Student: The target is a Caenorhabditis Skp1-related protein: MNTTYAAQADDRHTNYIIQTLNGDQFKVTFKILGQSITFANAISKNHSESTPIRVPQIDTPTMEKVLEWCSRHKDDAPYNMNRKNKRPLVLPRWDKAFFDDMSSQQLFDVLSAVTHLKIPKLMDYMCKIIGTFASKKTSEDLKLLFEDNEGAGPASDQPGPSTA

The starting antibody Fv is: VH: QVQLQQWGAGLLKPSETLSLTCAVYGVPINSRFLYWIRQPPGKGLEWIGEIRRTRTTNYNPSLKSRVTISVDTSKNQFSLKLSSVTAADTAVYYCARDFFTLFYASDHYKVIWGQGTMVTVSS VL: DIQMTQSPSSLSASVGDRVTITCRASQSVDNELNWYQQKPGKAPKLLIYAARNLLSGVPSRFSGSGSGTDFTLTISSLQPEDFATYYCQQDFSAHMTFGQGTKLEIK

A model of the two together, with the target as the first chain:
Amino acid sequence: MNTTYAAQADDRHTNYIIQTLNGDQFKVTFKILGQSITFANAISKNHSESTPIRVPQIDTPTMEKVLEWCSRHKDDAPYNMNRKNKRPLVLPRWDKAFFDDMSSQQLFDVLSAVTHLKIPKLMDYMCKIIGTFASKKTSEDLKLLFEDNEGAGPASDQPGPSTA
Amino acid sequence: QVQLQQWGAGLLKPSETLSLTCAVYGVPINSRFLYWIRQPPGKGLEWIGEIRRTRTTNYNPSLKSRVTISVDTSKNQFSLKLSSVTAADTAVYYCARDFFTLFYASDHYKVIWGQGTMVTVSS
Amino acid sequence: DIQMTQSPSSLSASVGDRVTITCRASQSVDNELNWYQQKPGKAPKLLIYAARNLLSGVPSRFSGSGSGTDFTLTISSLQPEDFATYYCQQDFSAHMTFGQGTKLEIK
């Protein structure tokens, strides 16, 4: 067996380069990227540390949000993906704030990215927040949430929080 | 290196308004959480409240009617006002913030604290 | 609000001792439990976040365990610089709360 980081035995601190739709690059540890099944699989196929992992499906603002969440959670205990018929999931305050501070467009862009990247814990959190949002809204509010995401390109031009 | 420096009047009379300012150095103030915490002499820590990037505030229920936390983005500062003080408000007051760096994924600070300001409410 | 109860309130120990401090939450905080160290005249210093994760630069003699309502901070071999007050703090609910503190003194 030969891997690009095999000169050292510990791969959790090895850095990899991610390239977004926009061509922007991020140098990120495996400890962060390994939360994504998609990135973990790409790396396990002997991906070179010097060659960017290209992610043309995801723009830079969206990747920044995903990486922020993954960085916050890089030291979590292993996530149990087995869910029972009823499993109460209460989001911690940081995670609630993380999603509450997103516009509808950002939320849908991140959801799409997480679906592609296959990040189980983040997906479960997003399903919970979207379900909570949907249960509290009228049909018009739900239409705005989903239609805004459909009408905006893959990139957000907002420099930060979009709501007042 | 990210640092917080805080200041404000340290001696107040009952019924006055406590006013403290915290300046953020090294990064823009655009943080997910900006906190105020206090510690009465010889006692434990009490969360006063927070303000988020979106300017949404969240306050300790026991203090909520008297607390205002605000941000001045142009000065890279945030502040605490606590109205109608009494001797029970005598404490060391700390500002704090979360710290997040996206680039080069490091094991960085989660919460950064100011140096503390002793506030005494005289009789 | 979620109350955090630490035990013991104070503790005397010798350099080299194994020290255990416990923290109980009045309701589940999942893993969102932090441990702080505070020395006199200084701001609190975060040691452990999310129950078990040491911050960079924190000595490996510190460890955290637990989930839900019951949490433990352990110092495996006490050093002179470890004499301080320790606080647990839940970061789960909207209203952050701290334990009352455990003062660790040299014996």

Where is the site?

Tutor: It spans two helical stretches, around E68 and W94, the K74–D76 loop and strand residues including F26. Binder residues carry VH or VL, target residues no prefix, and each chain is numbered sequentially. All structures and binding effects here are computed, not observed. The best design so far serves as the template.

Student: How does VH R32F + VH F33H + VH K110E affect the bound state?

Tutor: It is predicted to be greatly destabilised. Removing VH R32 sacrifices salt bridges to E68 and D101, while VH F33 normally lies against R93, W94 and A97. No reliable pose emerges, leaving the cause unclear.

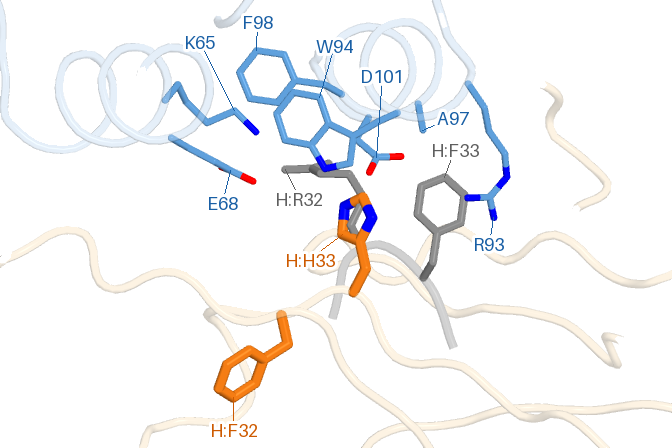
VH R32F and VH F33H near E68, W94 and D101, with old side chains gray, new ones orange and target residues blue. Only one of the repeated predictions is pictured each time, with dashes for its possible hydrogen bonds; the text counts only contacts that most of the models share.

Student: What would you anticipate from VH D98R + VL E32M?

Tutor: A steep predicted decline, again without a dependable pose. Methionine cannot reproduce the VL E32 salt bridge to R72, and arginine reverses a charge beside W94. Either could matter.

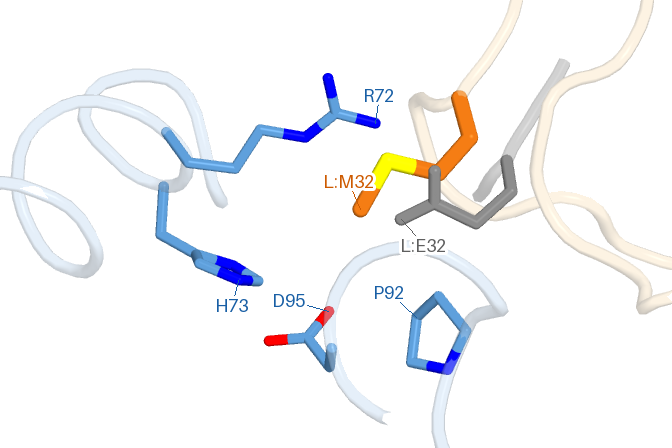
VL E32M near R72, P92 and D95.

Student: Should VH R32V + VH F103I + VL M96D keep, gain or lose binding?

Tutor: It is expected to lose heavily, and its pose is uncertain. Of the original residues, only VH R32 has substantial contacts, but a charge at VL 96 could also be disruptive.

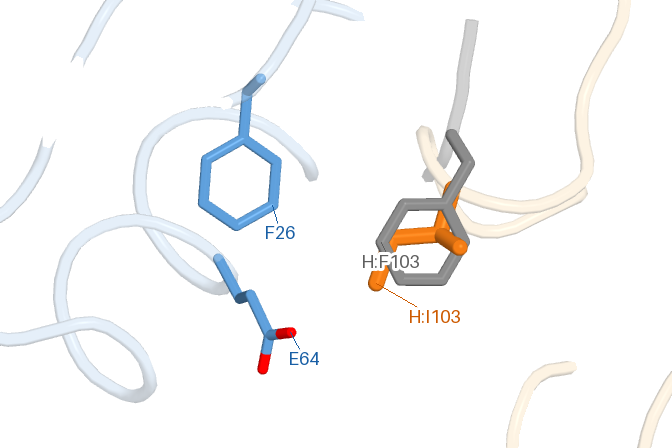
VH F103I near F26 and E64.

Student: Any binding penalty from VH R32L + VL A94D?

Tutor: None; a bonus is predicted, making this the template. Leucine gives up arginine's salt bridges but escapes repulsion from K65 and rests against W94, A97 and D101. VH R53 now pairs with D101, and VL D94, unlike alanine, forms a salt bridge with K96. Either replacement may contribute.

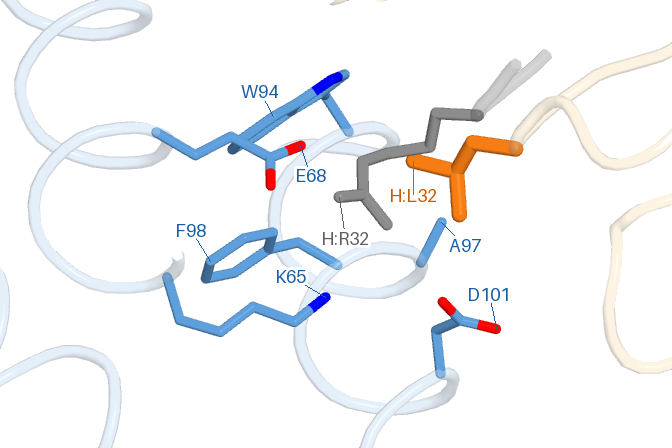
VH R32L near K65, W94, A97 and D101.

Student: Is VH F103L favourable or unfavourable?

Tutor: Favourable in the prediction, so it joins the template. Phenylalanine leans on Y5, whereas leucine has no lasting contact. The pose shifts and VL Y49 hydrogen-bonds to K74, so the benefit may be indirect.

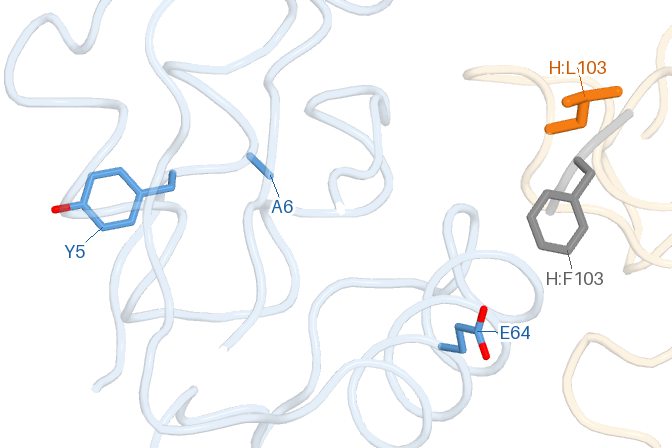
VH F103L near Y5, A6 and E64.

Student: How would you characterise the bound state with VH T56K + VH F100Y?

Tutor: Destabilised, as modelled. The lysine only grazes D100. The CDR-H3 ring, now bearing a hydroxyl, moves from E68 and S71 to R72 and W94, and VH L102 leaves F26, possibly a costly hydrophobic loss.

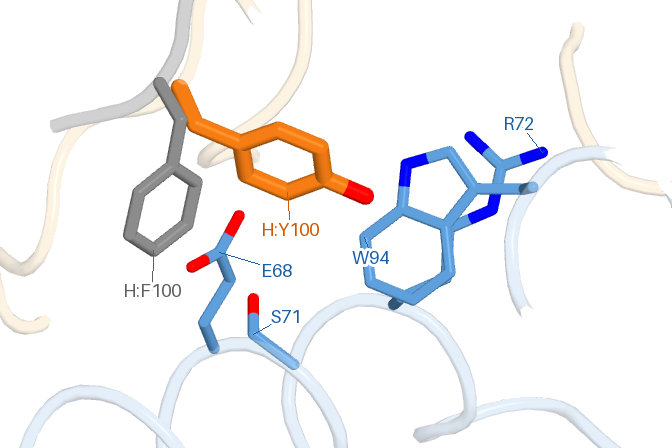
VH F100Y near E68, S71, R72 and W94.

Student: What would you expect from VH F100Y + VL R52S?

Tutor: A predicted decline. Serine drops a marginal contact with D75. Tyrosine hydrogen-bonds to R72, but the pose shifts and VH L102 loses F26 and E64. Both tyrosine mutants suggest phenylalanine fits better, though neither isolates it.

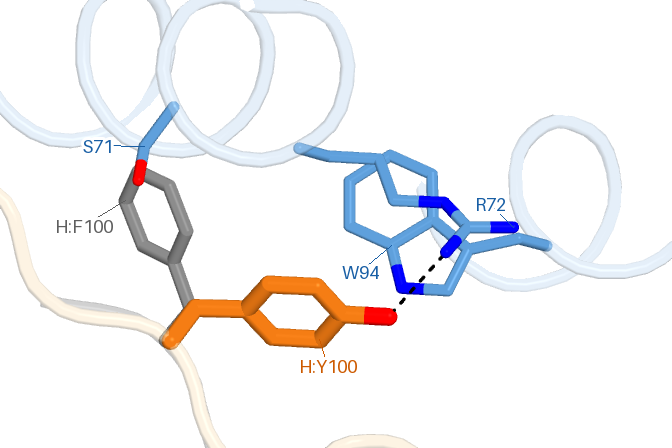
VH F100Y near S71, R72 and W94, with the old binder overlaid on the new pose.

Student: Does VH T54S + VL E32Y + VL M96L keep, gain or lose binding?

Tutor: It is predicted to gain, and becomes the template. In CDR-L1, tyrosine surrenders the R72 salt bridge but avoids repelling D95; it lies against R72 and P92 and hydrogen-bonds to H73 and D76. VH 54 trades contact with D101 for a hydrogen bond to D100, which VH T56 also engages. VL 96 stays against R93. The credit cannot be divided.

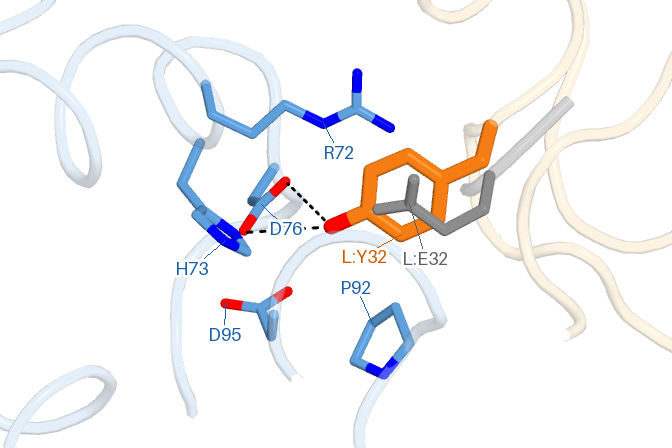
VL E32Y near R72, H73, D76, P92 and D95.

Student: Any penalty from VH A105S + VL D91E?

Tutor: None predicted, and no bonus either, so the template stays. Neither residue at VH 105 holds onto the target. The longer glutamate keeps the R72 salt bridge and adds one with R93, showing that an extra pairing need not bring an overall gain.

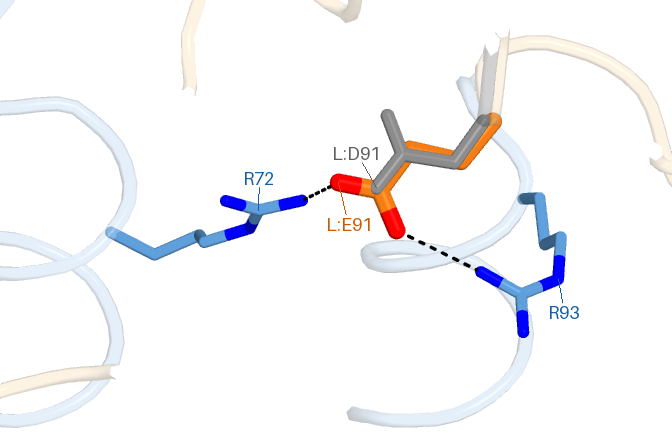
VL D91E near R72 and R93.

Student: Is VH L32F + VH F100L + VL N31T favourable or unfavourable?

Tutor: Unfavourable, by prediction. VH 32 still contacts W94, A97 and F98, but leucine at VH 100 scarcely reaches E68 and S71, and threonine loses asparagine's hydrogen bond to the D75 backbone. The pose shifts, and VH L102 again leaves F26.

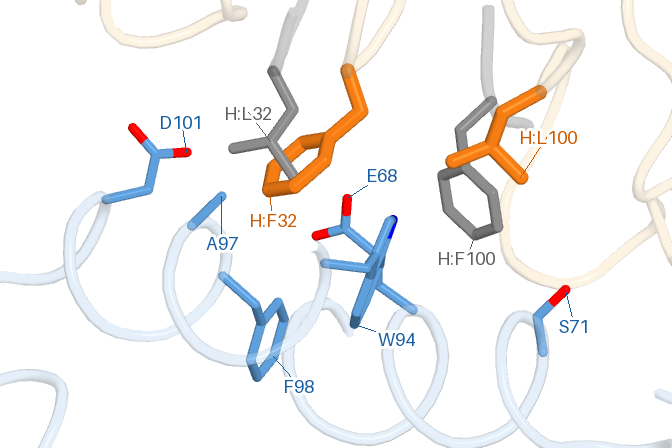
VH L32F and VH F100L near E68, S71, W94 and F98.

Student: What happens to the bound state with VH S54G + VH L102V + VL D94N?

Tutor: It is computed to be destabilised. Glycine has no hydroxyl for D100, and neutral asparagine cannot form the K96 salt bridge. The shorter valine moves from F26, E64 and L67 to S71 and R72. In the shifted pose, VH L32 also loses its hydrophobic patch.

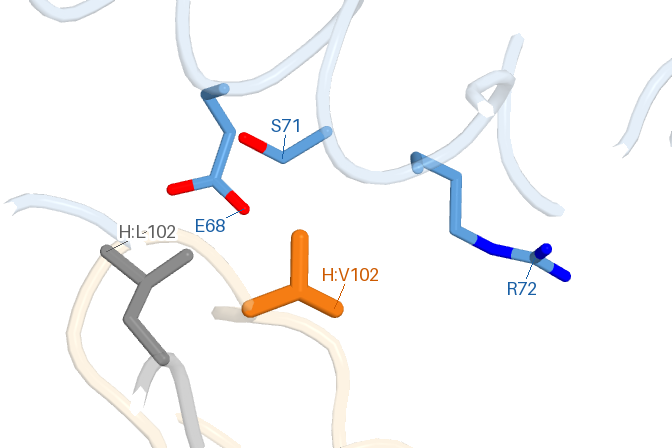
VH L102V near E68, S71 and R72, with the old binder overlaid on the new pose.

Student: What would you anticipate from VH H108D + VL Y32E?

Tutor: A decline in predicted binding. VH 108 is peripheral before and after. Glutamate restores the R72 salt bridge but forfeits tyrosine's packing and hydrogen bonds, and the pose shifts. This supports tyrosine, although the added aspartate may contribute.

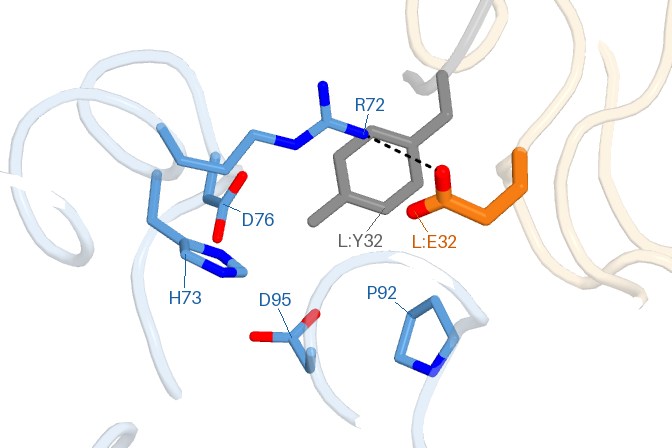
VL Y32E near R72, H73, D76 and P92.

Student: Should VH Y104F keep, gain or lose binding?

Tutor: It is expected to lose. Tyrosine hydrogen-bonds to N15 and rests on N15 and K27; phenylalanine merely brushes K27. Only the hydroxyl differs, so it probably anchors the ring against these strand residues.

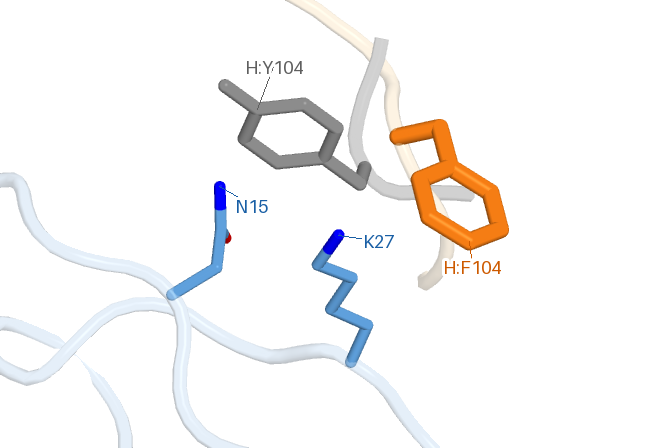
VH Y104F near N15 and K27.

Student: Any penalty from VH E50Y + VL S93Y + VL D94E?

Tutor: Yes, a predicted penalty. Tyrosine at VH 50 loses the R93 salt bridge, while VL 93 still hardly meets R93. VL E94 keeps its charge yet loses the K96 pairing as the pose shifts, so geometry may matter too.

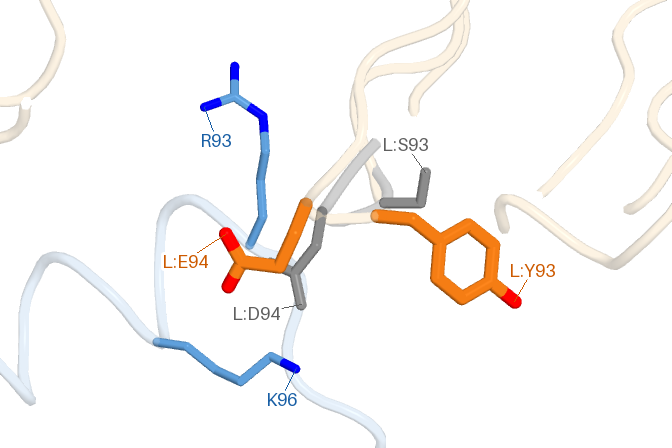
VL D94E and VL S93Y near R93 and K96.

Student: Is VL S93A + VL L96G favourable or unfavourable?

Tutor: Unfavourable, as computed. VL 93 remains marginal, but glycine removes leucine's packing against R93 and may loosen CDR-L3. VL Y32 also loses its packing on R72, and VH Y104 on K27.

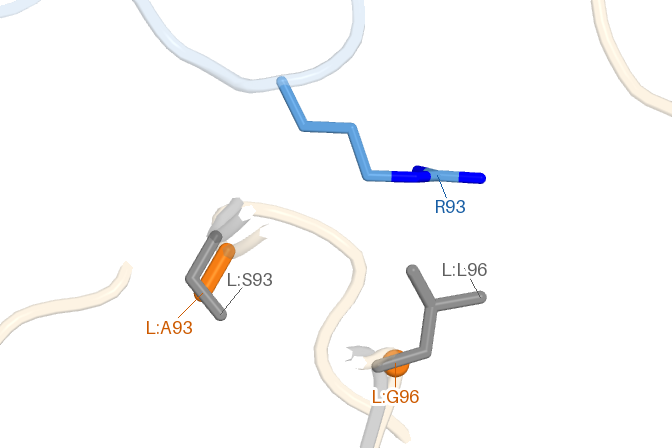
VL S93A and VL L96G near R93.

Student: Which design comes out best?

Tutor: The template carrying VH R32L + VH T54S + VH F103L + VL E32Y + VL A94D + VL M96L. It is predicted to bind far better than the start, with a confidently modelled interface: VH: QVQLQQWGAGLLKPSETLSLTCAVYGVPINSLFLYWIRQPPGKGLEWIGEIRRSRTTNYNPSLKSRVTISVDTSKNQFSLKLSSVTAADTAVYYCARDFFTLLYASDHYKVIWGQGTMVTVSS VL: DIQMTQSPSSLSASVGDRVTITCRASQSVDNYLNWYQQKPGKAPKLLIYAARNLLSGVPSRFSGSGSGTDFTLTISSLQPEDFATYYCQQDFSDHLTFGQGTKLEIK

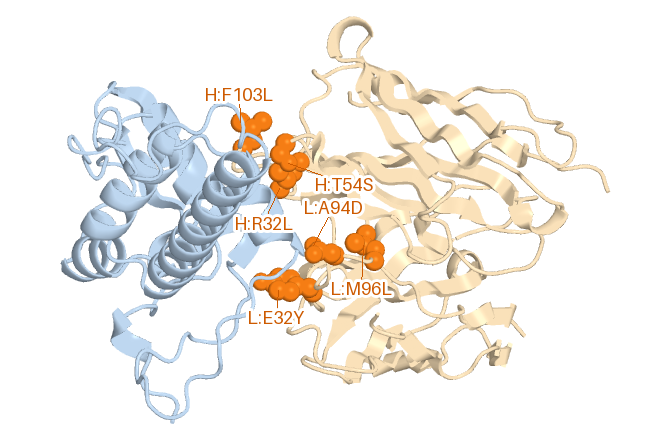
The final complex, with the target pale blue, the binder pale orange and changed side chains as orange spheres.

Student: What does this target want from a binder?

Tutor: The predictions favour hydrophobic contacts bordered by matched polar groups, though most evidence comes from combined replacements. VH L32 and VH F33 cover the W94–A97 patch, VH F100 meets E68 and S71, VH L102 reaches F26 and L67, and VL L96 supports R93.

Acids suit VH 50, VL 91 and VL 94, facing R93, R72 and K96 respectively, with aspartate preferred at VL 94. Hydroxyls suit VH S54 at D100, VL Y32 at H73 and D76 and, most clearly, VH Y104 at N15. At VH 103, leucine is favoured over phenylalanine.

The predictions discourage shrinking VH F100, VH L102 or VL L96, adding a hydroxyl at VH 100, removing one at VH 104, and trading the ring at VL 32 for a salt bridge.